The surface that the binder covered on its target, a bacterial SRPBCC family protein, was a short helical stretch rich in phenylalanine and methionine, together with the loops beside it. Lysine and arginine side chains added positive charge around this largely hydrophobic patch. The binder was a helical minibinder of 81 residues. All structures and binding outcomes described here were predicted by a computer model, and none was measured in an experiment.

Target sequence: MNRTEFHDVINAPKERVWDVLFHQYGDIHIHNPTMVTSTYLQGGTQGALNAVRHCTFSEKLFLDEEITEVRGSESFRIDVVKHNLPFVKDMAAIYALRAVGPERTELTMTSFNSFSPSFMKFMMRGQMAKNLRKHLFGMKVYAETGRIVTKDNYAEIFKTYA

Starting binder sequence: SSVSPDTAAFLLMFMQDYFSKHLGKDLASKFVSAVGALSGSEVARMLRLVDEKMDPDDETEDFPQKLYDIIMAAVAEARAQ

Backbone model:
């Protein structure tokens, strides 16, 4: 699998960042500007081990993501268990948090993916990284300020956000 | 087996953009014409042939041209039974 790491410092307490990423797992569409809807499957109401969110990018494109590992309030892993993304084979991510101050949290997100046929990684990896950066930016803004980044306001907020 | 029309459209779109960027519009147009004429089963065969020949870790600067040449040869082979 192809592996990419994303790093940032979020100006919010670790407990706040964990709440947005993990406890509010099924509400990712609120702060991820690349997603249209997100809902829990299997009767879920909040983030937990084995919780599955059904996320849509459009009328046609979706993925289902399961929390497959949880380590305290320090890290969790998600695996895509179903999707219809073209050429994508496997997808997973690990979110890890470390408090670096009472109002500052270090976030590391490690993304894993594979493609079929495998050479499609060269066409796809740039756009996937761009979408993941939009996701992490939206989450950062939401955790720090409560502002909601959307598809329509992303460019303006990104340009002006300090 | 066979590639759906929607998947074929995504393939053409992504690879046309890639070849336009790296090799220019003329070669990208030839790619679209060649692959766009294939049936879904021929696209599936072409993709398998290309995947068998390509090194997925090739980061050399001439990789776009290598990939293009392998694809165009695979198109011809996929149309032959």
């Amino acid at each position: 699998m192809n592996r990419t790491e994303f790093h940032d410092v979020i100006n919010a307490p670790k407990e706040r960042v964990w709440d947005v990423l993990f406890h509010q797992y099924g509400d990712i569409h609120i702060h991820n500007p690349t997603m249209v809807t997100s809902t829990y499957l299997q009767g879920g109401t909040q983030g937990a081990l084995n919780a599955v969110r059904h996320c849509t990018f459009s009328e046609k494109l979706f993925l289902d993501e399961e929390i497959t590992e949880v380590r305290g309030s320090e890290s969790f892993r998600i695996d895509v268990v179903k999707h219809n993304l073209p050429f994508v084979k496997d997808m997973a991510a690990i979110y890890a948090l470390r408090a670096v101050g009472p109002e500052r949290t270090e976030l590391t997100m490690t993304s894993f993916n594979s493609f079929s046929p495998s050479f499609m990684k060269f066409m796809m990896r740039g756009q996937m990284a761009k979408n993941l950066r939009k996701h992490l930016f939206g989450m950062k803004v939401y955790a720090e300020t409560g502002r909601i980044v959307t598809k329509d306001n992303y460019a303006e907020i990104f340009k002006t956000y300090a | 087996s066979s590639v759906s029309p929607d998947t074929a459209a995504f393939l053409l779109m992504f690879m046309q953009d890639y070849f336009s960027k790296h090799l220019g519009k003329d070669l990208a147009s030839k790619f679209v014409s060649a692959v766009g004429a294939l049936s879904g089963s021929e696209v599936a065969r072409m993709l398998r042939l290309v995947d068998e020949k390509m090194d997925p870790d090739d980061e050399t600067e001439d990789f776009p041209q290598k990939l293009y040449d392998i694809i165009m040869a695979a198109v011809a082979e996929a149309r032959a039974q």

In the starting model, the binder's first helix laid Thr7, Phe10, Leu11, Phe14, Met15 and Tyr18 across the target's Pro86, Phe87, Phe119, Met120, Phe122, Met123 and Met124. From the third helix, Leu47 and Val50 met target Phe119, and Asp51 met target Pro117 and Ser118. The fourth helix added Phe63 and Leu67 to the hydrophobic face, while the binder's Asp6, Asp57 and Glu59 paired with the target's Lys60, Lys121 and Arg125, respectively. Each round mutated the running best, initially this design, and was compared with it.

Round 1 combined D51L and F63Y. The binder's Asp51 had rested against target Pro117 and hydrogen-bonded to both the backbone and side chain of Ser118, while its Phe63 lay against target Phe122. The pair was predicted to impair binding severely. The model could not place the variant reliably, so no new contacts could be read. Leucine cannot make aspartate's side-chain hydrogen bonds, and tyrosine brings a hydroxyl to a hydrophobic contact, so either mutation could have been responsible.

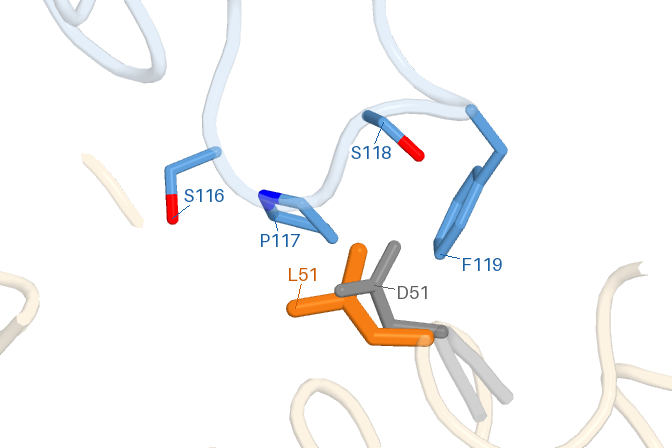
D51L, with the variant laid onto the earlier design's pose, showing the old side chain in gray, the new one in orange and target Ser116, Pro117, Ser118 and Phe119 in blue. Only one of the repeated predictions is pictured each time, with dashes for its possible hydrogen bonds; some don't hold up in repeat predictions, and the text doesn't count them.

Round 2 paired F14L in the first helix with D57N in the loop after the third. Phe14 had touched target Met124, and Asp57 had formed a salt bridge with target Lys121. The calculation favored this variant, which became the running best. Leu14 still met Met124, Asn57 held Lys121 through a hydrogen bond, and the binder's Phe10 now reached Met124 too. A smaller side chain at position 14 may have let the neighboring ring settle closer, although this round alone could not separate the two mutations.

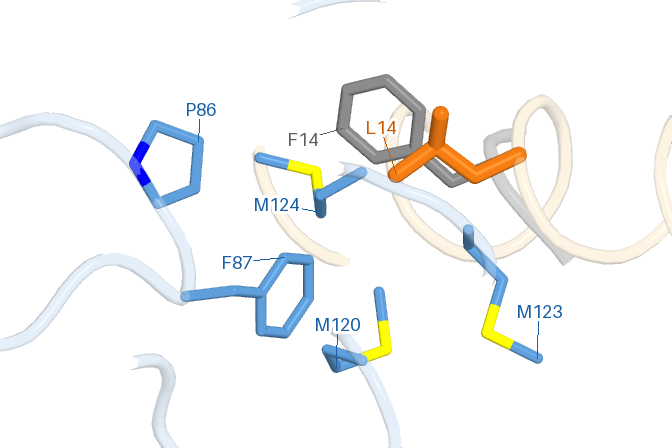
F14L among target Pro86, Phe87, Met120, Met123 and Met124.

In round 3, L11W and M15Y put two aromatic rings on the first helix. Leu11 had been in contact with target Phe87 and Met120, and Met15 with target Met123. Together they were expected to hurt badly, and no dependable bound arrangement emerged. The rings may have been too bulky for a closely fitted helix face, but their separate effects were unknown.

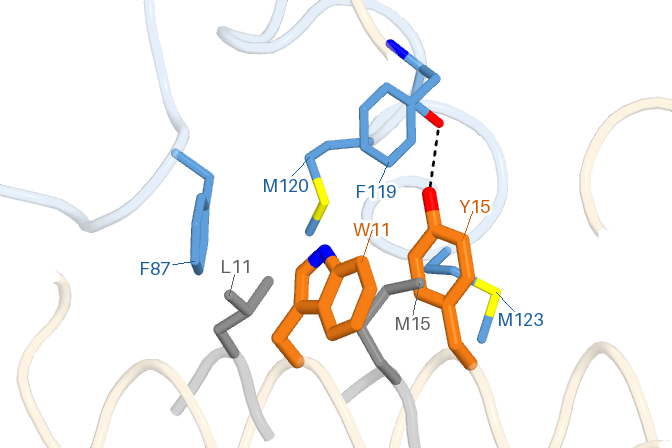
L11W and M15Y with target Phe87, Phe119, Met120 and Met123.

Round 4 tried T7I and L47T. In the running best, Thr7 of the first helix touched target Phe87, and Leu47 of the third touched target Pro117. The combination was strongly disfavored by the calculation. Both new side chains kept those partners, and Thr47 also reached target Phe119. The binder's Leu14 and Met54 gained hydrophobic contacts, but its Asp6 lost the salt bridge to target Lys60, Phe10 left target Met124, and Pro56 left target Ser118. Such scattered changes suggested a shift in how the binder sat, which could not be assigned to either mutation.

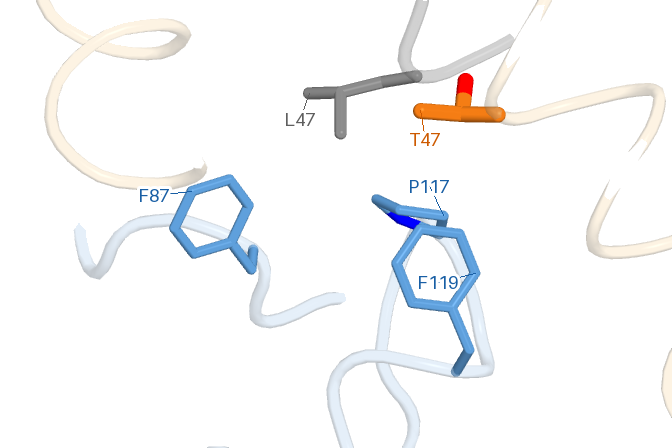
L47T near target Phe87, Pro117 and Phe119.

Round 5 made the single mutation L11V, shortening the side chain that lay against target Phe87 and Met120. This was predicted to be very damaging, and the model found no convincing placement for the binder. Valine has less reach than leucine and branches closer to the backbone, so it probably could not span the two target residues. It is also less suited to a helix.

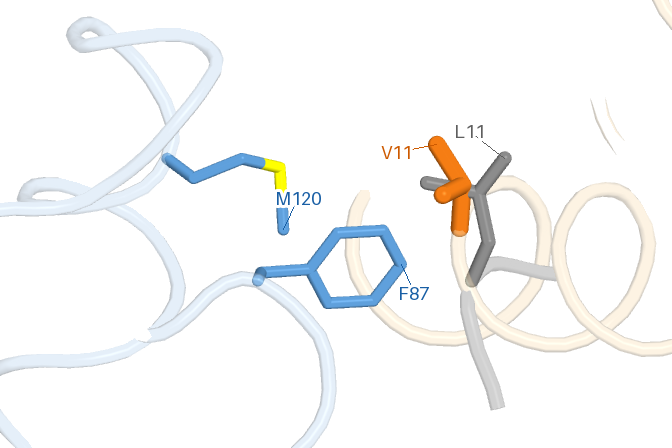
L11V beside target Phe87 and Met120.

With E59Q, round 6 removed the charge from a binder loop residue that had formed a salt bridge with target Arg125. Predicted binding was essentially unchanged, and the running best was kept. Gln59 had no lasting partner on the target, and the binder's Asp51 lost its hydrogen bond to the backbone of target Ser118. The salt bridge apparently contributed little, as is common where water competes for charged groups.

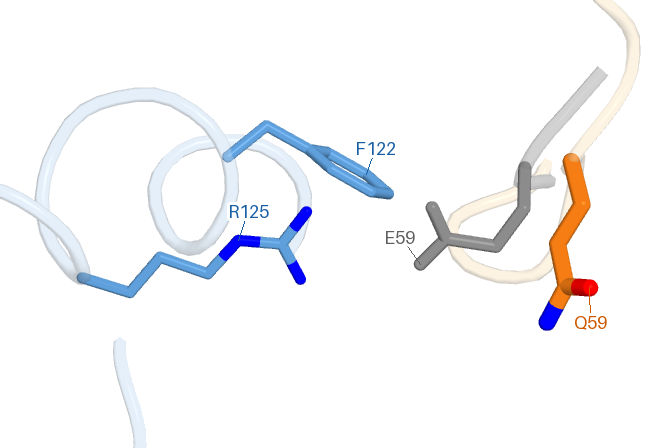
E59Q with target Phe122 and Arg125.

Round 7 introduced L67Y in the fourth helix, where leucine had touched target Phe119 and Met123. The mutation was expected to hurt. Tyr67 kept Met123 but traded Phe119 for Phe122. The binder's Asp51 and Met54 picked up contact with Phe119, while Asp51 lost its hydrogen bond to the target's Ser118 backbone. The larger, more polar ring may have fitted this hydrophobic cluster less comfortably than leucine.

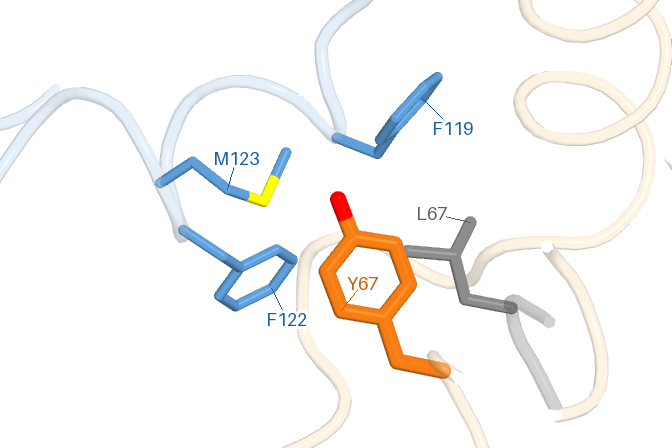
L67Y next to target Phe119, Phe122 and Met123.

In round 8, F10M replaced a first-helix ring that rested on target Pro86, Phe87 and Met124. The calculation disfavored the change. Met10 retained Pro86 and Phe87 but not Met124, and although the binder's Leu14 gained contact with Phe87, its Asp6 lost the salt bridge to target Lys60. A broad, rigid ring probably bridged the target's loop and helix better than a flexible chain could.

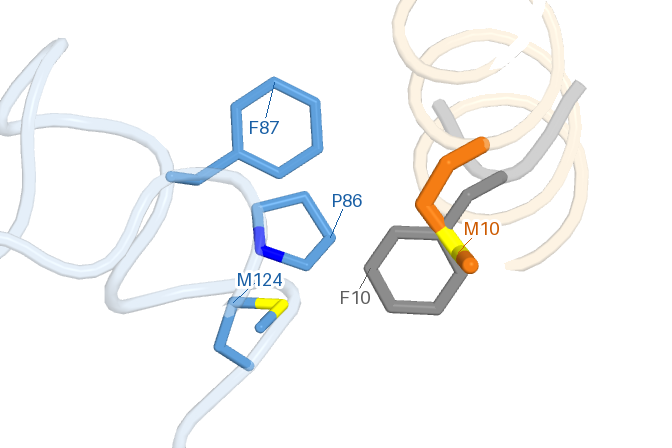
F10M alongside target Pro86, Phe87 and Met124.

Round 9 tested L47Y, changing the third-helix leucine that lay against target Pro117. Binding was predicted to be greatly impaired. Tyr47 touched both Pro117 and Phe119, and the binder's Met54 also reached Phe119, but Phe10 parted from target Met124 and Pro56 from target Ser118. The same two losses had appeared in the variant carrying threonine here. Leucine's shape may therefore have helped seat the rest of the binder, something an extra local contact could not replace.

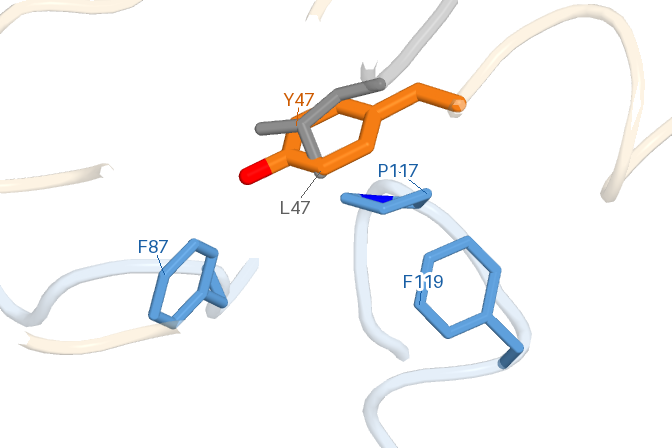
L47Y with target Phe87, Pro117 and Phe119.

Round 10 exchanged one isomer for another with L11I, at the binder position that contacted target Phe87 and Met120. The swap was expected to hurt a great deal. Ile11 kept Phe87 but lost Met120, while the binder's Leu14 gained target Met123. Isoleucine matches leucine in size but, like valine, branches next to the backbone. Taken with the earlier variants, this suggested that the site needed leucine's particular shape as well as its hydrophobicity.

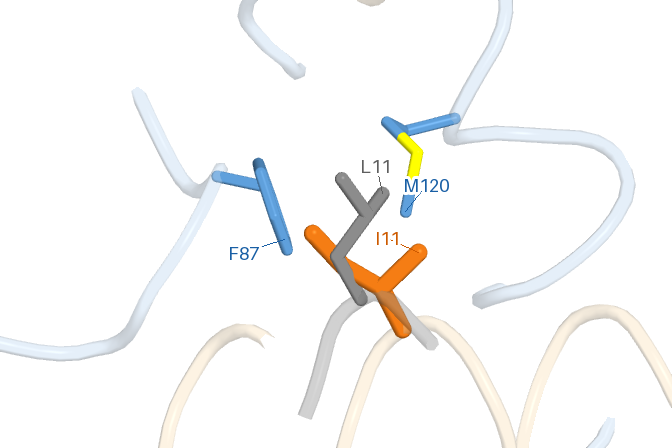
L11I beside target Phe87 and Met120.

Round 11 moved along the first helix to Y18I, where tyrosine had leaned on target Met123. This mutation was predicted to impair binding. Ile18 still touched Met123, as did the binder's Leu14, and its Asp51 and Met54 gained target Phe119. With no contact lost, the modelled interface offered no clear explanation.

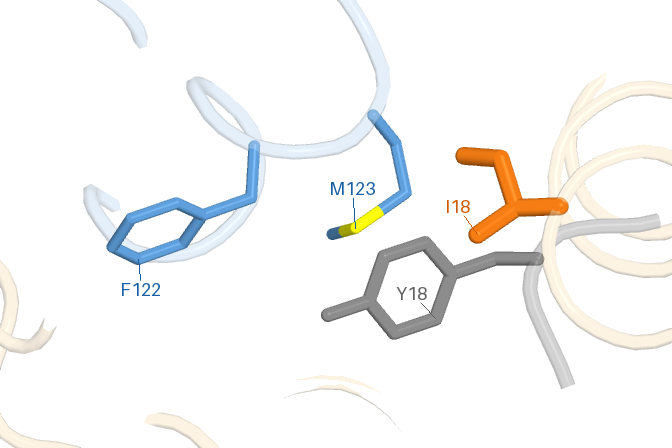
Y18I near target Phe122 and Met123.

In round 12, N57D restored the starting aspartate in place of the asparagine that hydrogen-bonded to target Lys121. The calculation was indifferent, so Asn57 stayed in the running best. Asp57 formed the salt bridge with Lys121 again, and either kind of polar contact seemed to serve. Because this variant differed from the start only by F14L, it pointed to that mutation as the source of the gain in round 2.

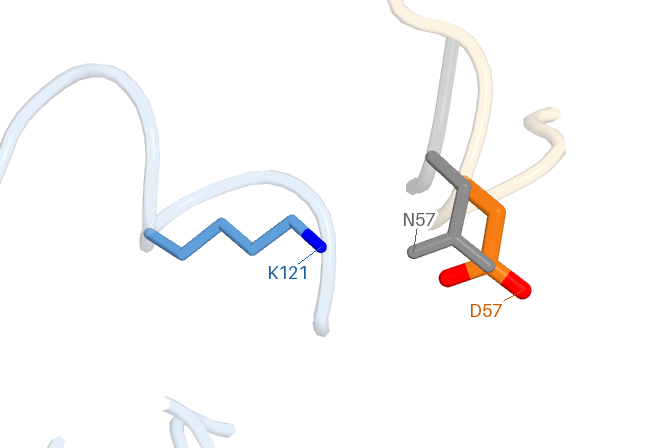
N57D with target Lys121.

Round 13 applied F63A, reducing to a methyl group the fourth-helix side chain that had lain against target Phe122. The mutation was predicted to improve binding and was carried forward. Ala63 only grazed Phe122, but the binder's Met54 now rested on both Phe119 and Phe122. Its Asp51 also gained Phe119, while losing the hydrogen bond to the target's Ser118 backbone. Removing the ring may have made room for Met54 to fit against the two target phenylalanines.

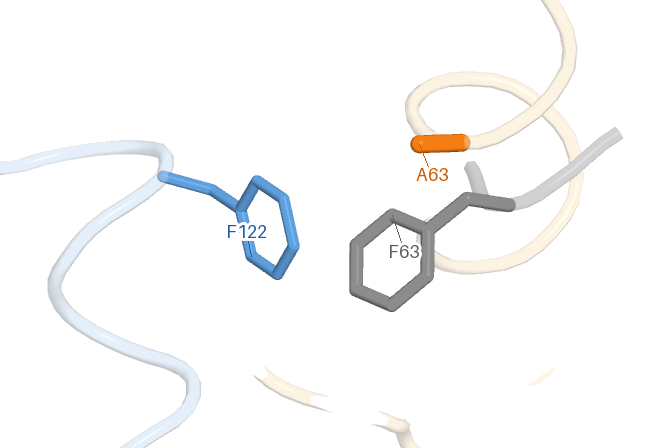
F63A opposite target Phe122.

Round 14 combined L14V and E59L. In the new running best, Leu14 touched target Met123, Met124 and Gln127, and Glu59 formed salt bridges with target Lys121 and Arg125. The pair was predicted to be tolerated without benefit and was not kept. Val14 held both methionines but lost Gln127, while Leu59 lay against target Ser118, Phe119 and Phe122. Elsewhere on the binder, Leu47 and Leu67 gained hydrophobic contacts, whereas Met54 lost target Phe122 and Pro56 lost target Ser118 and Lys121. Gains and losses may have cancelled.

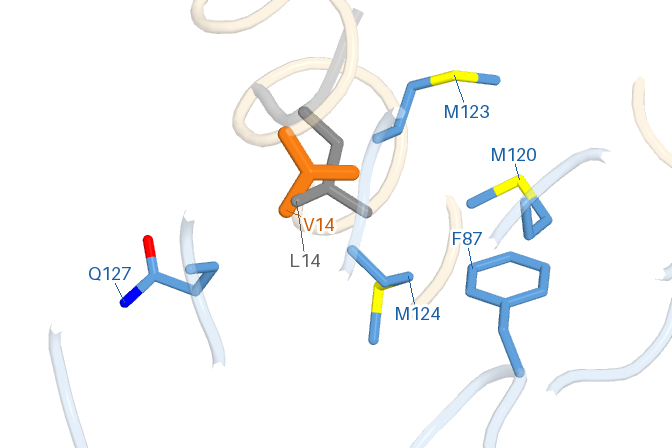
L14V among target Phe87, Met120, Met123, Met124 and Gln127.

Round 15 lengthened an acidic side chain by one carbon with D51E. Asp51 had been sitting against target Pro117 and Phe119. The calculation strongly disfavored the mutation. Yet Glu51 kept both partners and hydrogen-bonded to the backbone and side chain of target Ser118, and the binder's Leu67 gained target Met123. These contacts did not account for the result, though the longer chain might have been strained in a space suited to aspartate.

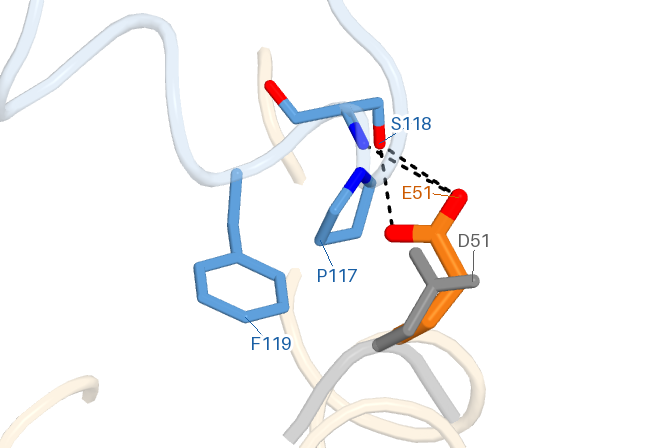
D51E next to target Pro117, Ser118 and Phe119.

In round 16, A8K placed a positive charge on the first helix, at an alanine with no persistent target contact. It was expected neither to help nor to hurt, and the running best stood. Lys8 found no steady partner either, probably because it faced the solvent.

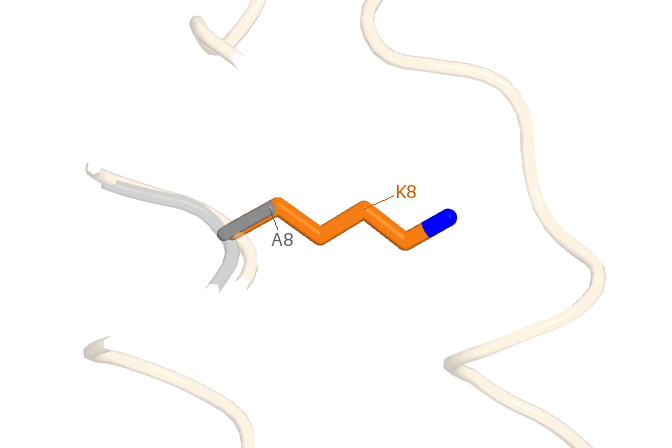
A8K on the binder, with no target residue close enough to be drawn.

Round 17 made F31I in the second helix, where phenylalanine had no regular contact with the target. The mutation was predicted to be advantageous and joined the running best. Ile31 did not engage the target either, so the contacts left the gain unexplained. An indirect effect on how the binder's own helices fitted together was one possibility.

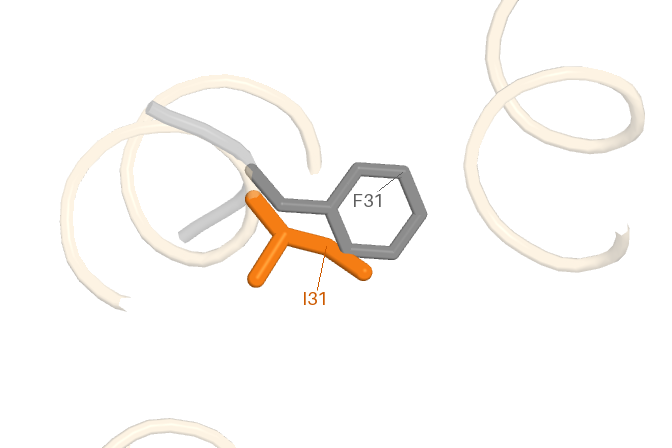
F31I on the binder, with no target residue within drawing range.

Round 18 tried Y18T, at a tyrosine that by then touched target Phe122 and Met123. The calculation showed little difference, and the mutation was not adopted. Thr18 kept only Met123, and the binder's Asn57 lost its hydrogen bond to target Lys121. The ring thus seemed dispensable in this design. Why threonine was tolerated when isoleucine had been disfavored remained unclear, particularly as the two were tested in different backgrounds.

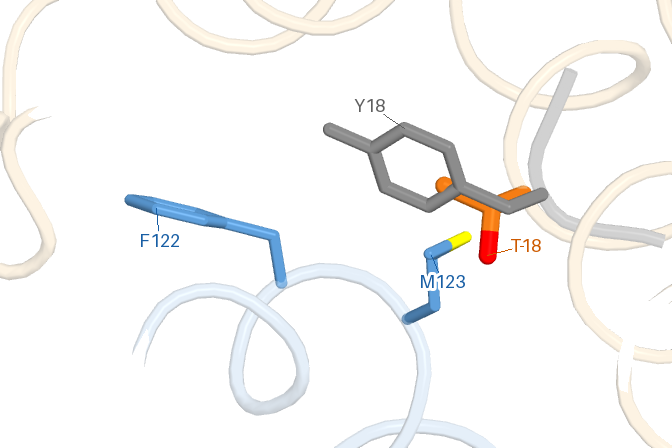
Y18T near target Phe122 and Met123.

The best design overall was the one from round 17, carrying F14L, F31I, D57N and F63A. It was predicted to bind far better than the start, and its interface was modelled with confidence.

Final binder sequence: SSVSPDTAAFLLMLMQDYFSKHLGKDLASKIVSAVGALSGSEVARMLRLVDEKMDPNDETEDAPQKLYDIIMAAVAEARAQ

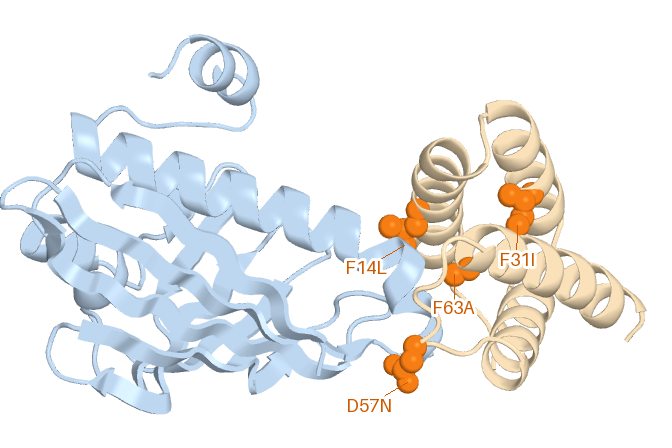
The whole final complex, with the target in pale blue, the binder in pale orange and the side chains that differ from the start as orange spheres.

Against this target, the predictions favored a closely fitted hydrophobic face. On the binder's first helix, that meant an aromatic ring at position 10 for target Pro86, Phe87 and Met124, leucine at 11 for target Phe87 and Met120, and a modest aliphatic side chain at 14 for target Met123 and Met124. Around target Pro117, Phe119 and Phe122, they favored leucine at binder positions 47 and 67, the short aspartate at 51, and a small residue at 63, with Val50 and Met54 completing the contact. Away from the interface, isoleucine was preferred to phenylalanine at 31.

The calculation was more permissive near the target's Lys121 and Arg125, where binder positions 57 and 59 did not need a negative charge, and it accepted tyrosine or threonine at 18. The changes it argued against were valine or isoleucine at 11, methionine at 10, isoleucine at 18, tyrosine at 47 or 67, glutamate at 51, and large rings at 11 and 15 together. Several of these added contacts and still lowered predicted binding, suggesting that the fit of each side chain mattered more than how much of the target it touched.